Designing a minibinder against an acidobacterial protein tyrosine phosphatase

The starting design was a 70-residue helical minibinder set against a protein tyrosine phosphatase from Acidobacteriota. All structures and effects on binding described here came from computational prediction, and none from experiment.

Target sequence: MTKGTKLHWVDGPWPGKLAVAARPRGGDWLEDEIASWHGAGIDTVLSLLTPEEEQSLDLANEASEVKARGMDFMQLPIPDREVPGSETEVSAALEKLNSKLASGRNVIVHCRQGVGRSGLVAACLLVTNGLDAKTAVKNISAARGVAIPETKEQRQWIDHYAAVLTSTK

Starting binder sequence: QQQQQRLRALQRKLRATAEFLIQERGITDLQIIKKALSEAAPPSDDMSDEEMQAEQQLFRQIREYLQQQQ

Here is the predicted structure of the unmutated complex.
Amino acid sequence: MTKGTKLHWVDGPWPGKLAVAARPRGGDWLEDEIASWHGAGIDTVLSLLTPEEEQSLDLANEASEVKARGMDFMQLPIPDREVPGSETEVSAALEKLNSKLASGRNVIVHCRQGVGRSGLVAACLLVTNGLDAKTAVKNISAARGVAIPETKEQRQWIDHYAAVLTSTK
Amino acid sequence: QQQQQRLRALQRKLRATAEFLIQERGITDLQIIKKALSEAAPPSDDMSDEEMQAEQQLFRQIREYLQQQQ
Repeated sequence: MTKGTKLHWVDGPWPGKLAVAARPRGGDWLEDEIASWHGAGIDTVLSLLTPEEEQSLDLANEASEVKARGMDFMQLPIPDREVPGSETEVSAALEKLNSKLASGRNVIVHCRQGVGRSGLVAACLLVTNGLDAKTAVKNISAARGVAIPETKEQRQWIDHYAAVLTSTK
Repeated sequence: QQQQQRLRALQRKLRATAEFLIQERGITDLQIIKKALSEAAPPSDDMSDEEMQAEQQLFRQIREYLQQQQ
């Protein structure tokens, strides 16, 4: 079995485990990448890539390869270096991820580099589970090994998400 | 510029690995070649898209070459 793209495990309050990562290698390597996730115990994959990125990175078969291994595949396209276009879609995806993690399932969230978009989503997931935005960003950055997210707009989105969540409690 | 130099160095390393396996050792098993390429250029967090794809593109070329030899 060939080595896959590195998984960055994030501490969280769930019996399941959360990882962030860069996109998997596509084309002839895709089966190997998915097998590596399966061997690491991943049950659910959330891809933040756009359809254009999926095509250009030779990942068009990612969903089918993930499903062929009995894993769940979710998509939430966010343009590179940008923010989600719909708070409702993000909240729905996070509820599903939180449910999987609470049940002991392991989840990977990936985008292109595993920093900006993946950092945003992972931070919001920690915020949903009671961390303030600053602590969530710090914890994800430590797990990833670099500062996350990539842009000020992405950081502001995390802060806004946290503020909205607090105001609806 | 620096990224371009890294990409060229990676491509030379991968090509040399493949040429050694195919030309010197006579290996045509695509899984063995795939494993060797991954070992020569393990995925890294700071790799560009072009660097991450260089392995994929070279392997595709090798597969097509070996199929033509048959």

The binder met the target with its second and third helices and the loop between them. Binder residues K34, L37, S38, E55, Q56 and F59 gathered around target W29. In the loop, binder P43 rested on target T5 and R25, while binder D45 reached target H8 and R144. Salt bridges ran in both directions: binder D45, D49 and E55 paired with target arginines, and binder K34, R60 and R63 with target aspartates.

Each trial made substitutions in the best binder so far, the incumbent, and was compared with it. They were carried forward only if the variant became the new incumbent.

Trial 1. With R60N and R63L, predicted affinity was lower. These helix 3 arginines had formed salt bridges with target D58 and D28, respectively, and the variant could not be placed reliably on the target. Neither asparagine nor leucine is charged, so lost electrostatic pairing was a plausible cause, although the two effects could not be separated.

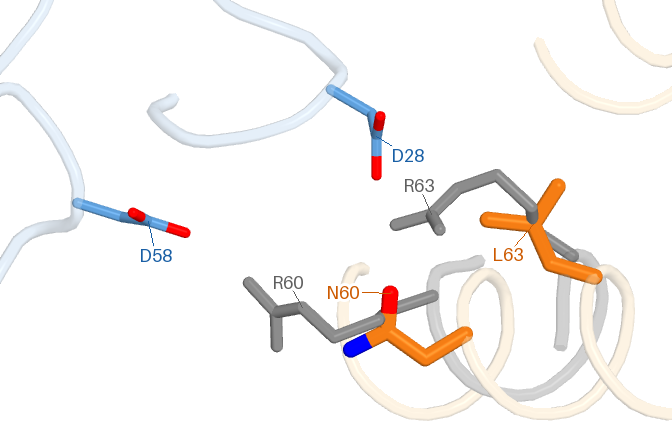
R60N and R63L are shown with target D28 and D58, with old side chains gray, new ones orange and target residues blue. Dashes in these pictures mark polar contacts in a single prediction; the description keeps to bonds found in a majority of the models.

Trial 2. The combination of P43T, Q56R, R60W and R63A underperformed by a wide margin in silico. No dependable binding arrangement emerged. The same salt bridges were sacrificed, along with the loop proline that had lain against target T5 and R25 and the glutamine that had hydrogen-bonded to the backbone of target G26. The loss could not be assigned to any single substitution.

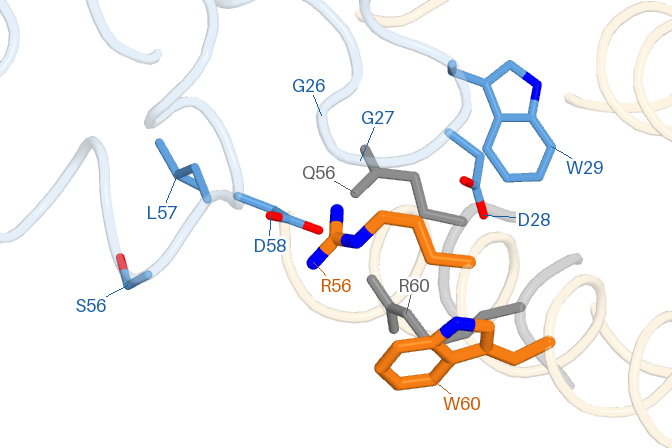
Q56R and R60W are shown near target G26, D28, W29 and D58.

Trial 3. K34Y, D49S, E55W and F59D gave what was expected to be a much weaker binder, with no well-defined position on the target. Binder K34 had paired with target D32, binder D49 with target R23 and R112, and binder E55 with target R25. All these charges disappeared. In addition, binder F59 had covered target D28 and W29, and an aspartate there would probably both pack poorly and repel the neighboring acid.

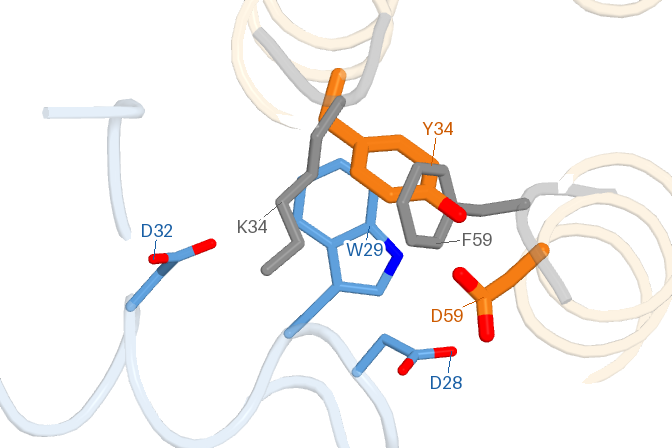
K34Y and F59D, overlaid on the incumbent's pose, are shown with target D28, W29 and D32.

Trial 4. Predicted binding was far weaker after K34S, D49A, R60K and R63K. The way this variant sat was uncertain. The new lysines preserved the positive charges on helix 3, but serine and alanine are short and neutral. Suspicion therefore fell mainly on the loss of binder K34, which had gripped target D28, W29 and D32, and of binder D49, which had engaged target R23 and R112.

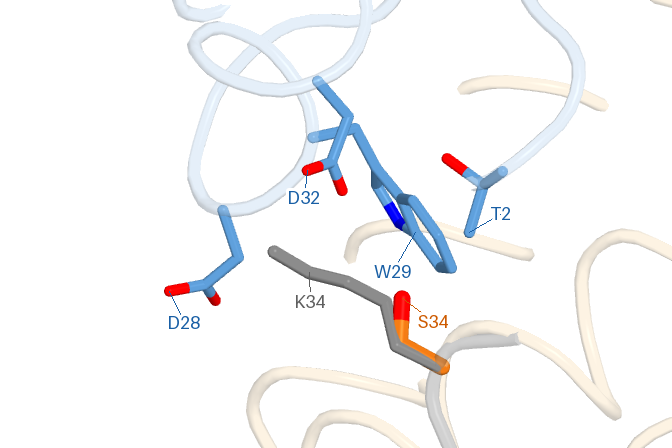
K34S, overlaid on the incumbent's pose, is shown with target T2, D28, W29 and D32.

Trial 5. Together, S38T and M52H were predicted to be helpful, and the variant became the incumbent. On helix 2, the threonine kept the serine's contact with target T2 and its hydrogen bond to target R25, and now hydrogen-bonded to target W29 as well. On helix 3, the histidine lay against target R23, as the methionine had, and also touched target R25. Elsewhere, binder P43 gained contact with target G4, while binder E55 lost its salt bridge to target R25. The new hydrogen bond or the flat histidine ring might have supplied the benefit, but neither substitution was tested alone.

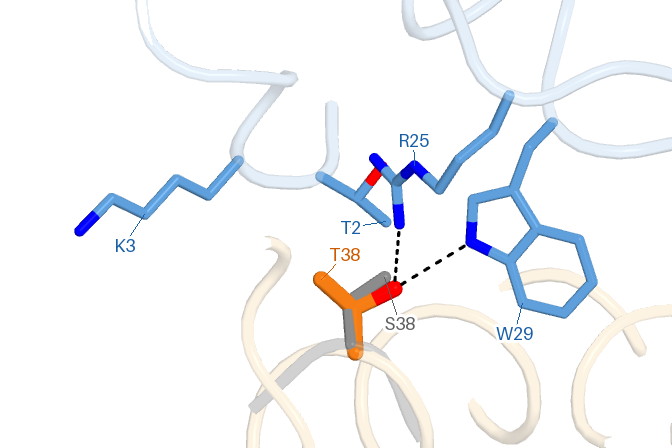
S38T is shown with target T2, K3, R25 and W29.

Trial 6. P43Q, D45Q, D49Q and E55K lowered predicted affinity sharply, leaving no credible model of the complex. Binder D45 had paired with target R144, and binder D49 with target R23 and R112. Glutamine can form hydrogen bonds but cannot replace those charges. The variant also gave up the proline's fit against target G4, T5 and R25 and put a lysine near target R25, so it probably suited this basic surface poorly.

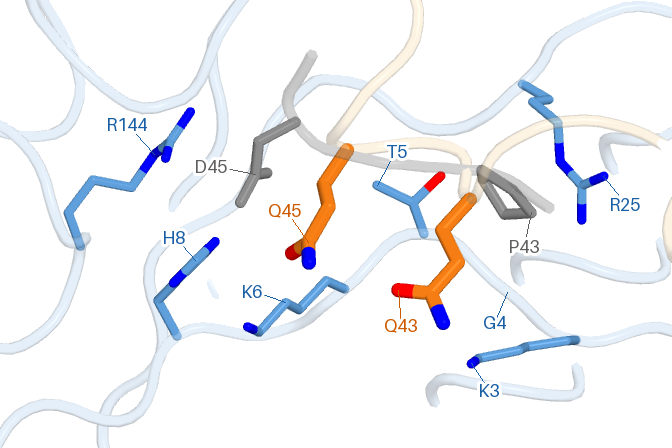
D45Q and P43Q, overlaid on the incumbent's pose, are shown with target G4, T5, H8, R25 and R144.

Trial 7. R63Y was predicted to be very harmful. The arginine had formed a salt bridge with target D28, and with a neutral aromatic ring in its place the binder had no settled orientation. Because this was the only substitution, it singled out binder position 63 as sensitive, most likely because of the charge pair.

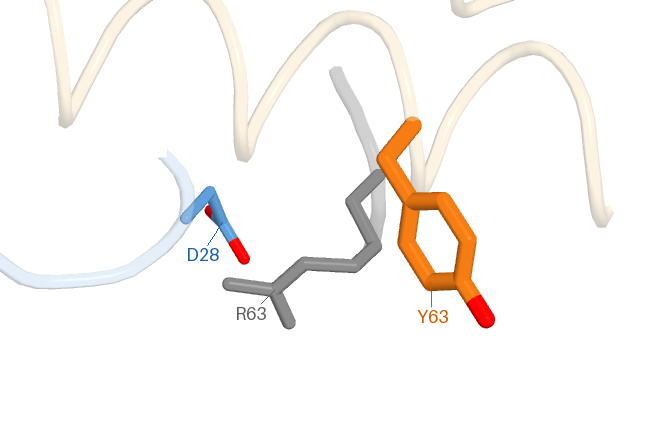
R63Y is shown with target D28.

Trial 8. The variant carrying Q31Y, K34H, E55R and R63A markedly underperformed in silico and could not be docked with any certainty. Binder Q31 had made no lasting contact, and binder E55 had rested on target W29. The likelier trouble was that histidine, short and mostly uncharged, and alanine could not reproduce the salt bridges from binder K34 and R63 to target D32 and D28.

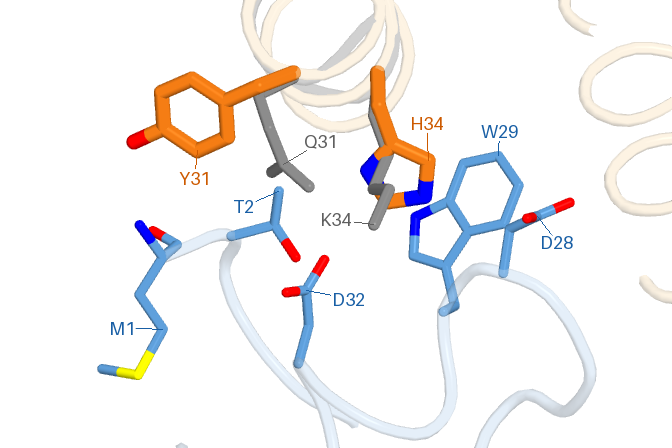
K34H and Q31Y, overlaid on the incumbent's pose, are shown with target T2, D28, W29 and D32.

Trial 9. E55Q outperformed the incumbent in silico and replaced it. Both side chains lay against target W29, and the only differences in contacts were losses: binder K35 drew back from target T2, and binder T38 no longer hydrogen-bonded to target R25. The contacts thus did not explain the gain. One possibility was that the glutamate, without a salt bridge since trial 5, was more costly to shield from water than a neutral amide of the same shape.

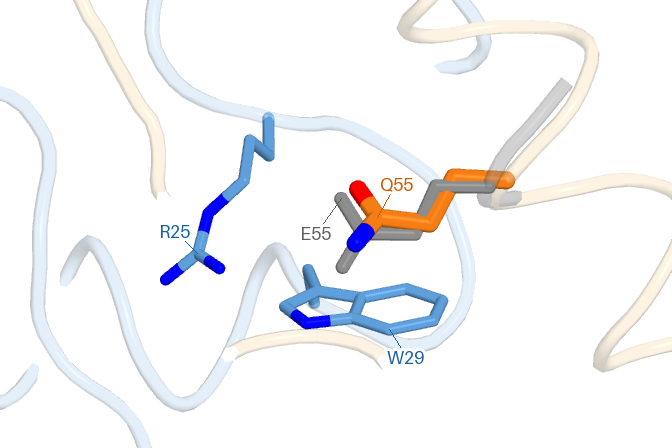
E55Q is shown with target R25 and W29.

Trial 10. K35Q made predicted binding weaker. The helix 2 lysine had only grazed target T2, whereas the glutamine packed against it. The reason for the decline was not evident from the contacts, and the result showed that closer contact need not improve a design.

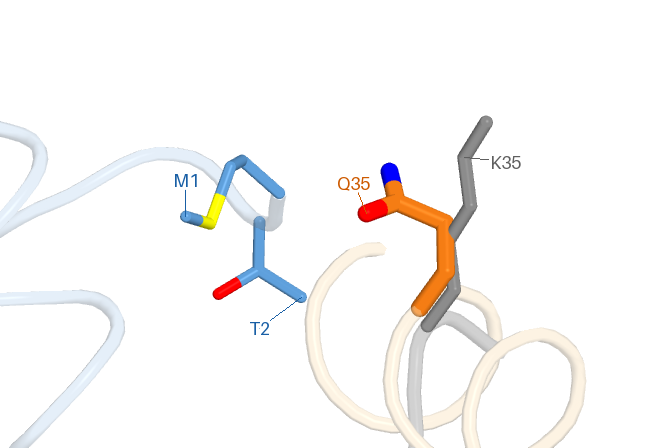
K35Q is shown with target M1 and T2.

Trial 11. R8E was predicted to be harmless but offered no advantage, so the incumbent stayed. Neither side chain at this helix 1 position made lasting contact with the target, which probably explained why even a charge reversal mattered so little.

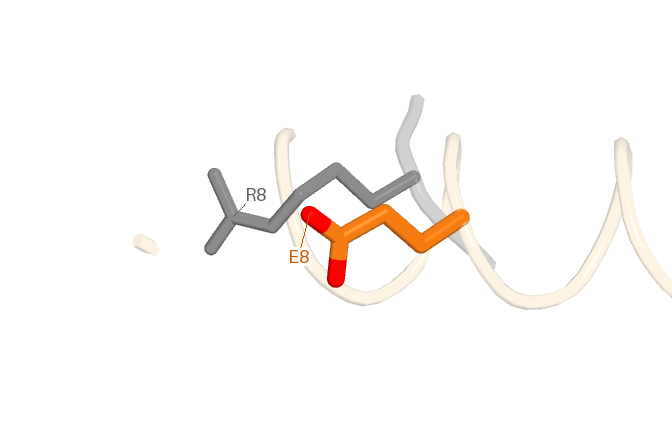
R8E is shown with no target residue close enough to be drawn.

Trial 12. With Q11E, T38F, S44T and H52F, the design was expected to be a far weaker binder. Binder positions 11 and 44 stayed clear of the target, and binder F52 lay against target R23 and R25. Binder F38 spread across target K3, G4, R25, W29, D32 and E33, but lacked the threonine's hydrogen bond to target W29. A large nonpolar ring may have crowded this mostly polar pocket, although the other substitutions could have contributed.

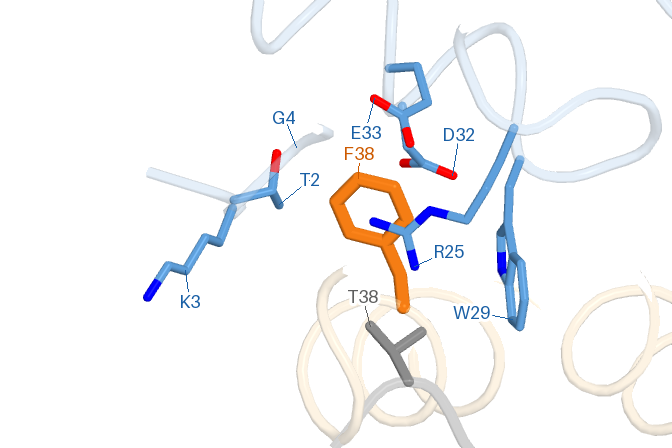
T38F is shown with target K3, G4, R25, W29, D32 and E33.

Trial 13. Predicted affinity was much lower for K35L, Q53I, Q56K and F59T. Binder L35 touched target T2, and binder I53 lost the glutamine's faint contact with target S56. Binder K56 gained a salt bridge to target D58 but gave up the hydrogen bond to target G26 and the packing on target W29. Binder T59 took over from binder T38 in hydrogen-bonding to that tryptophan, yet offered it much less surface than phenylalanine. Poorer coverage of target W29 was one reasonable interpretation.

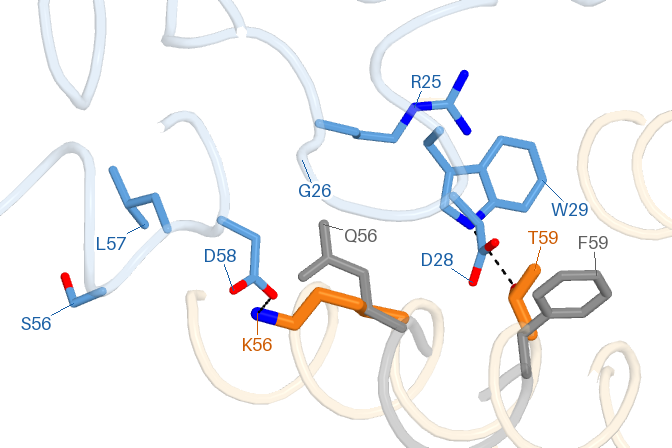
Q56K and F59T are shown with target G26, D28, W29 and D58.

Trial 14. R63K left predicted binding essentially unchanged and was not adopted. Lysine maintained the salt bridge with target D28. Set beside the tyrosine of trial 7, this suggested that the site needed a positive charge on a flexible side chain rather than arginine in particular.

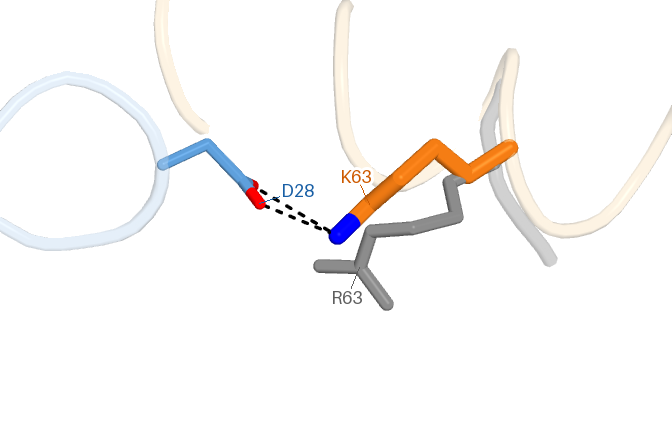
R63K is shown with target D28.

Trial 15. Q2E, R12A, Q56R and R63K raised predicted affinity, giving a new incumbent. The helix 1 positions remained away from the target, and binder K63 again paired with target D28. Binder R56 gave up the glutamine's hydrogen bond to target G26 but gained a salt bridge to target D58. Unlike the lysine of trial 13, it also packed against target G26 and W29. It was the likeliest source of the gain, though it was never isolated and had not rescued trial 2, where binder P43, R60 and R63 were lost.

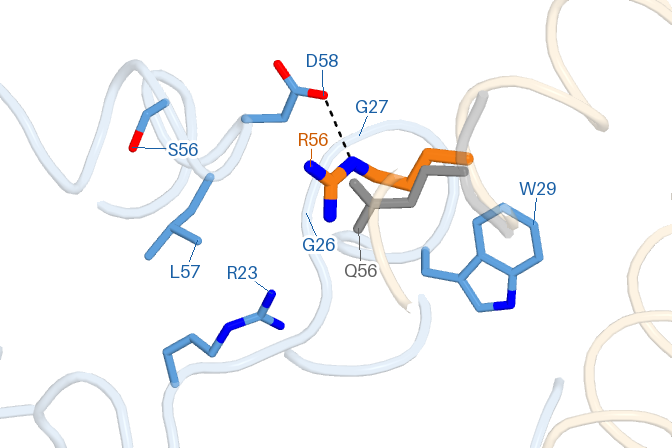
Q56R is shown with target G26, W29 and D58.

Trial 16. The pair K35R and Q55D was predicted to be harmful. Binder R35 lost the lysine's marginal contact with target T2. Binder D55 hydrogen-bonded to target W29, but binder T38 lost its own bond to that residue and binder R56 no longer packed on it. The result was consistent with trial 9 in disfavoring an acid at position 55, but trial 10 had shown that position 35 could matter too.

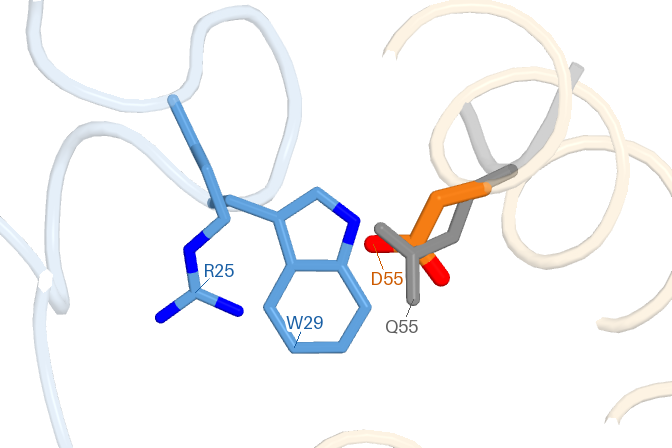
Q55D is shown with target R25 and W29.

Trial 17. L37W, D45S, F59L and K63M substantially underperformed the incumbent in silico. Binder W37 packed on target W29, which the leucine had only brushed, and binder L59 retained the phenylalanine's partners, but binder T38 and R56 lost their hold on the tryptophan. Binder S45 kept the hydrogen bond to target H8 without the salt bridge to target R144, and binder M63 touched target D28 without balancing its charge. The added nonpolar packing apparently did not compensate for these losses.

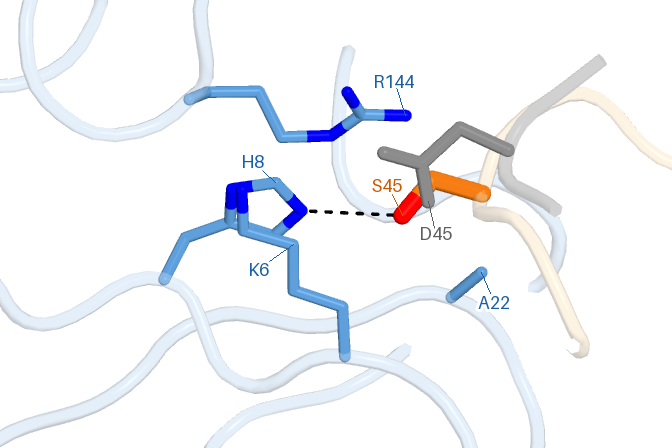
D45S is shown with target K6, H8, A22 and R144.

The best design overall was that of trial 15, which differed from the start by Q2E, R12A, S38T, M52H, E55Q, Q56R and R63K. Its predicted binding was far stronger than the starting design's, and its interface was modelled with confidence.

Final binder sequence: QEQQQRLRALQAKLRATAEFLIQERGITDLQIIKKALTEAAPPSDDMSDEEHQAQRQLFRQIKEYLQQQQ

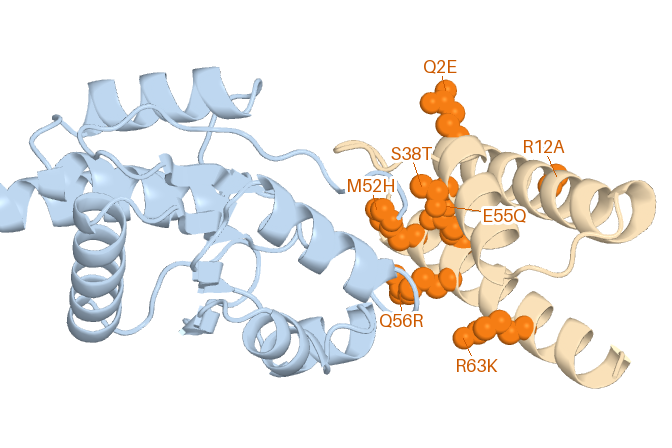
The final complex is shown with the target pale blue, the binder pale orange and the side chains that differ from the start as orange spheres.

The predictions favored a binder that surrounded target W29 and matched the charges on either side of it. Around the tryptophan, they favored a small hydrogen-bonding threonine at binder position 38, a neutral glutamine at 55 and a phenylalanine at 59. The acidic side of the target was best met by binder K34 opposite target D32, binder R56 and R60 opposite target D58, and lysine or arginine at binder position 63 opposite target D28. The basic side suited binder D45 opposite target R144, binder D49 opposite target R23 and R112, and binder H52 beside target R23, with binder P43 resting on target G4, T5 and R25.

Only the preferences at binder positions 55 and 63, and for lysine over glutamine at 35, rested on single substitutions at the interface; the rest were inferred from combinations and contacts. On that evidence, the predictions argued against neutralizing the salt bridges of the final design, placing a bulky ring at position 38 or an acid at 55, shrinking the side chain at 59, and adding contacts at the expense of those already holding target W29.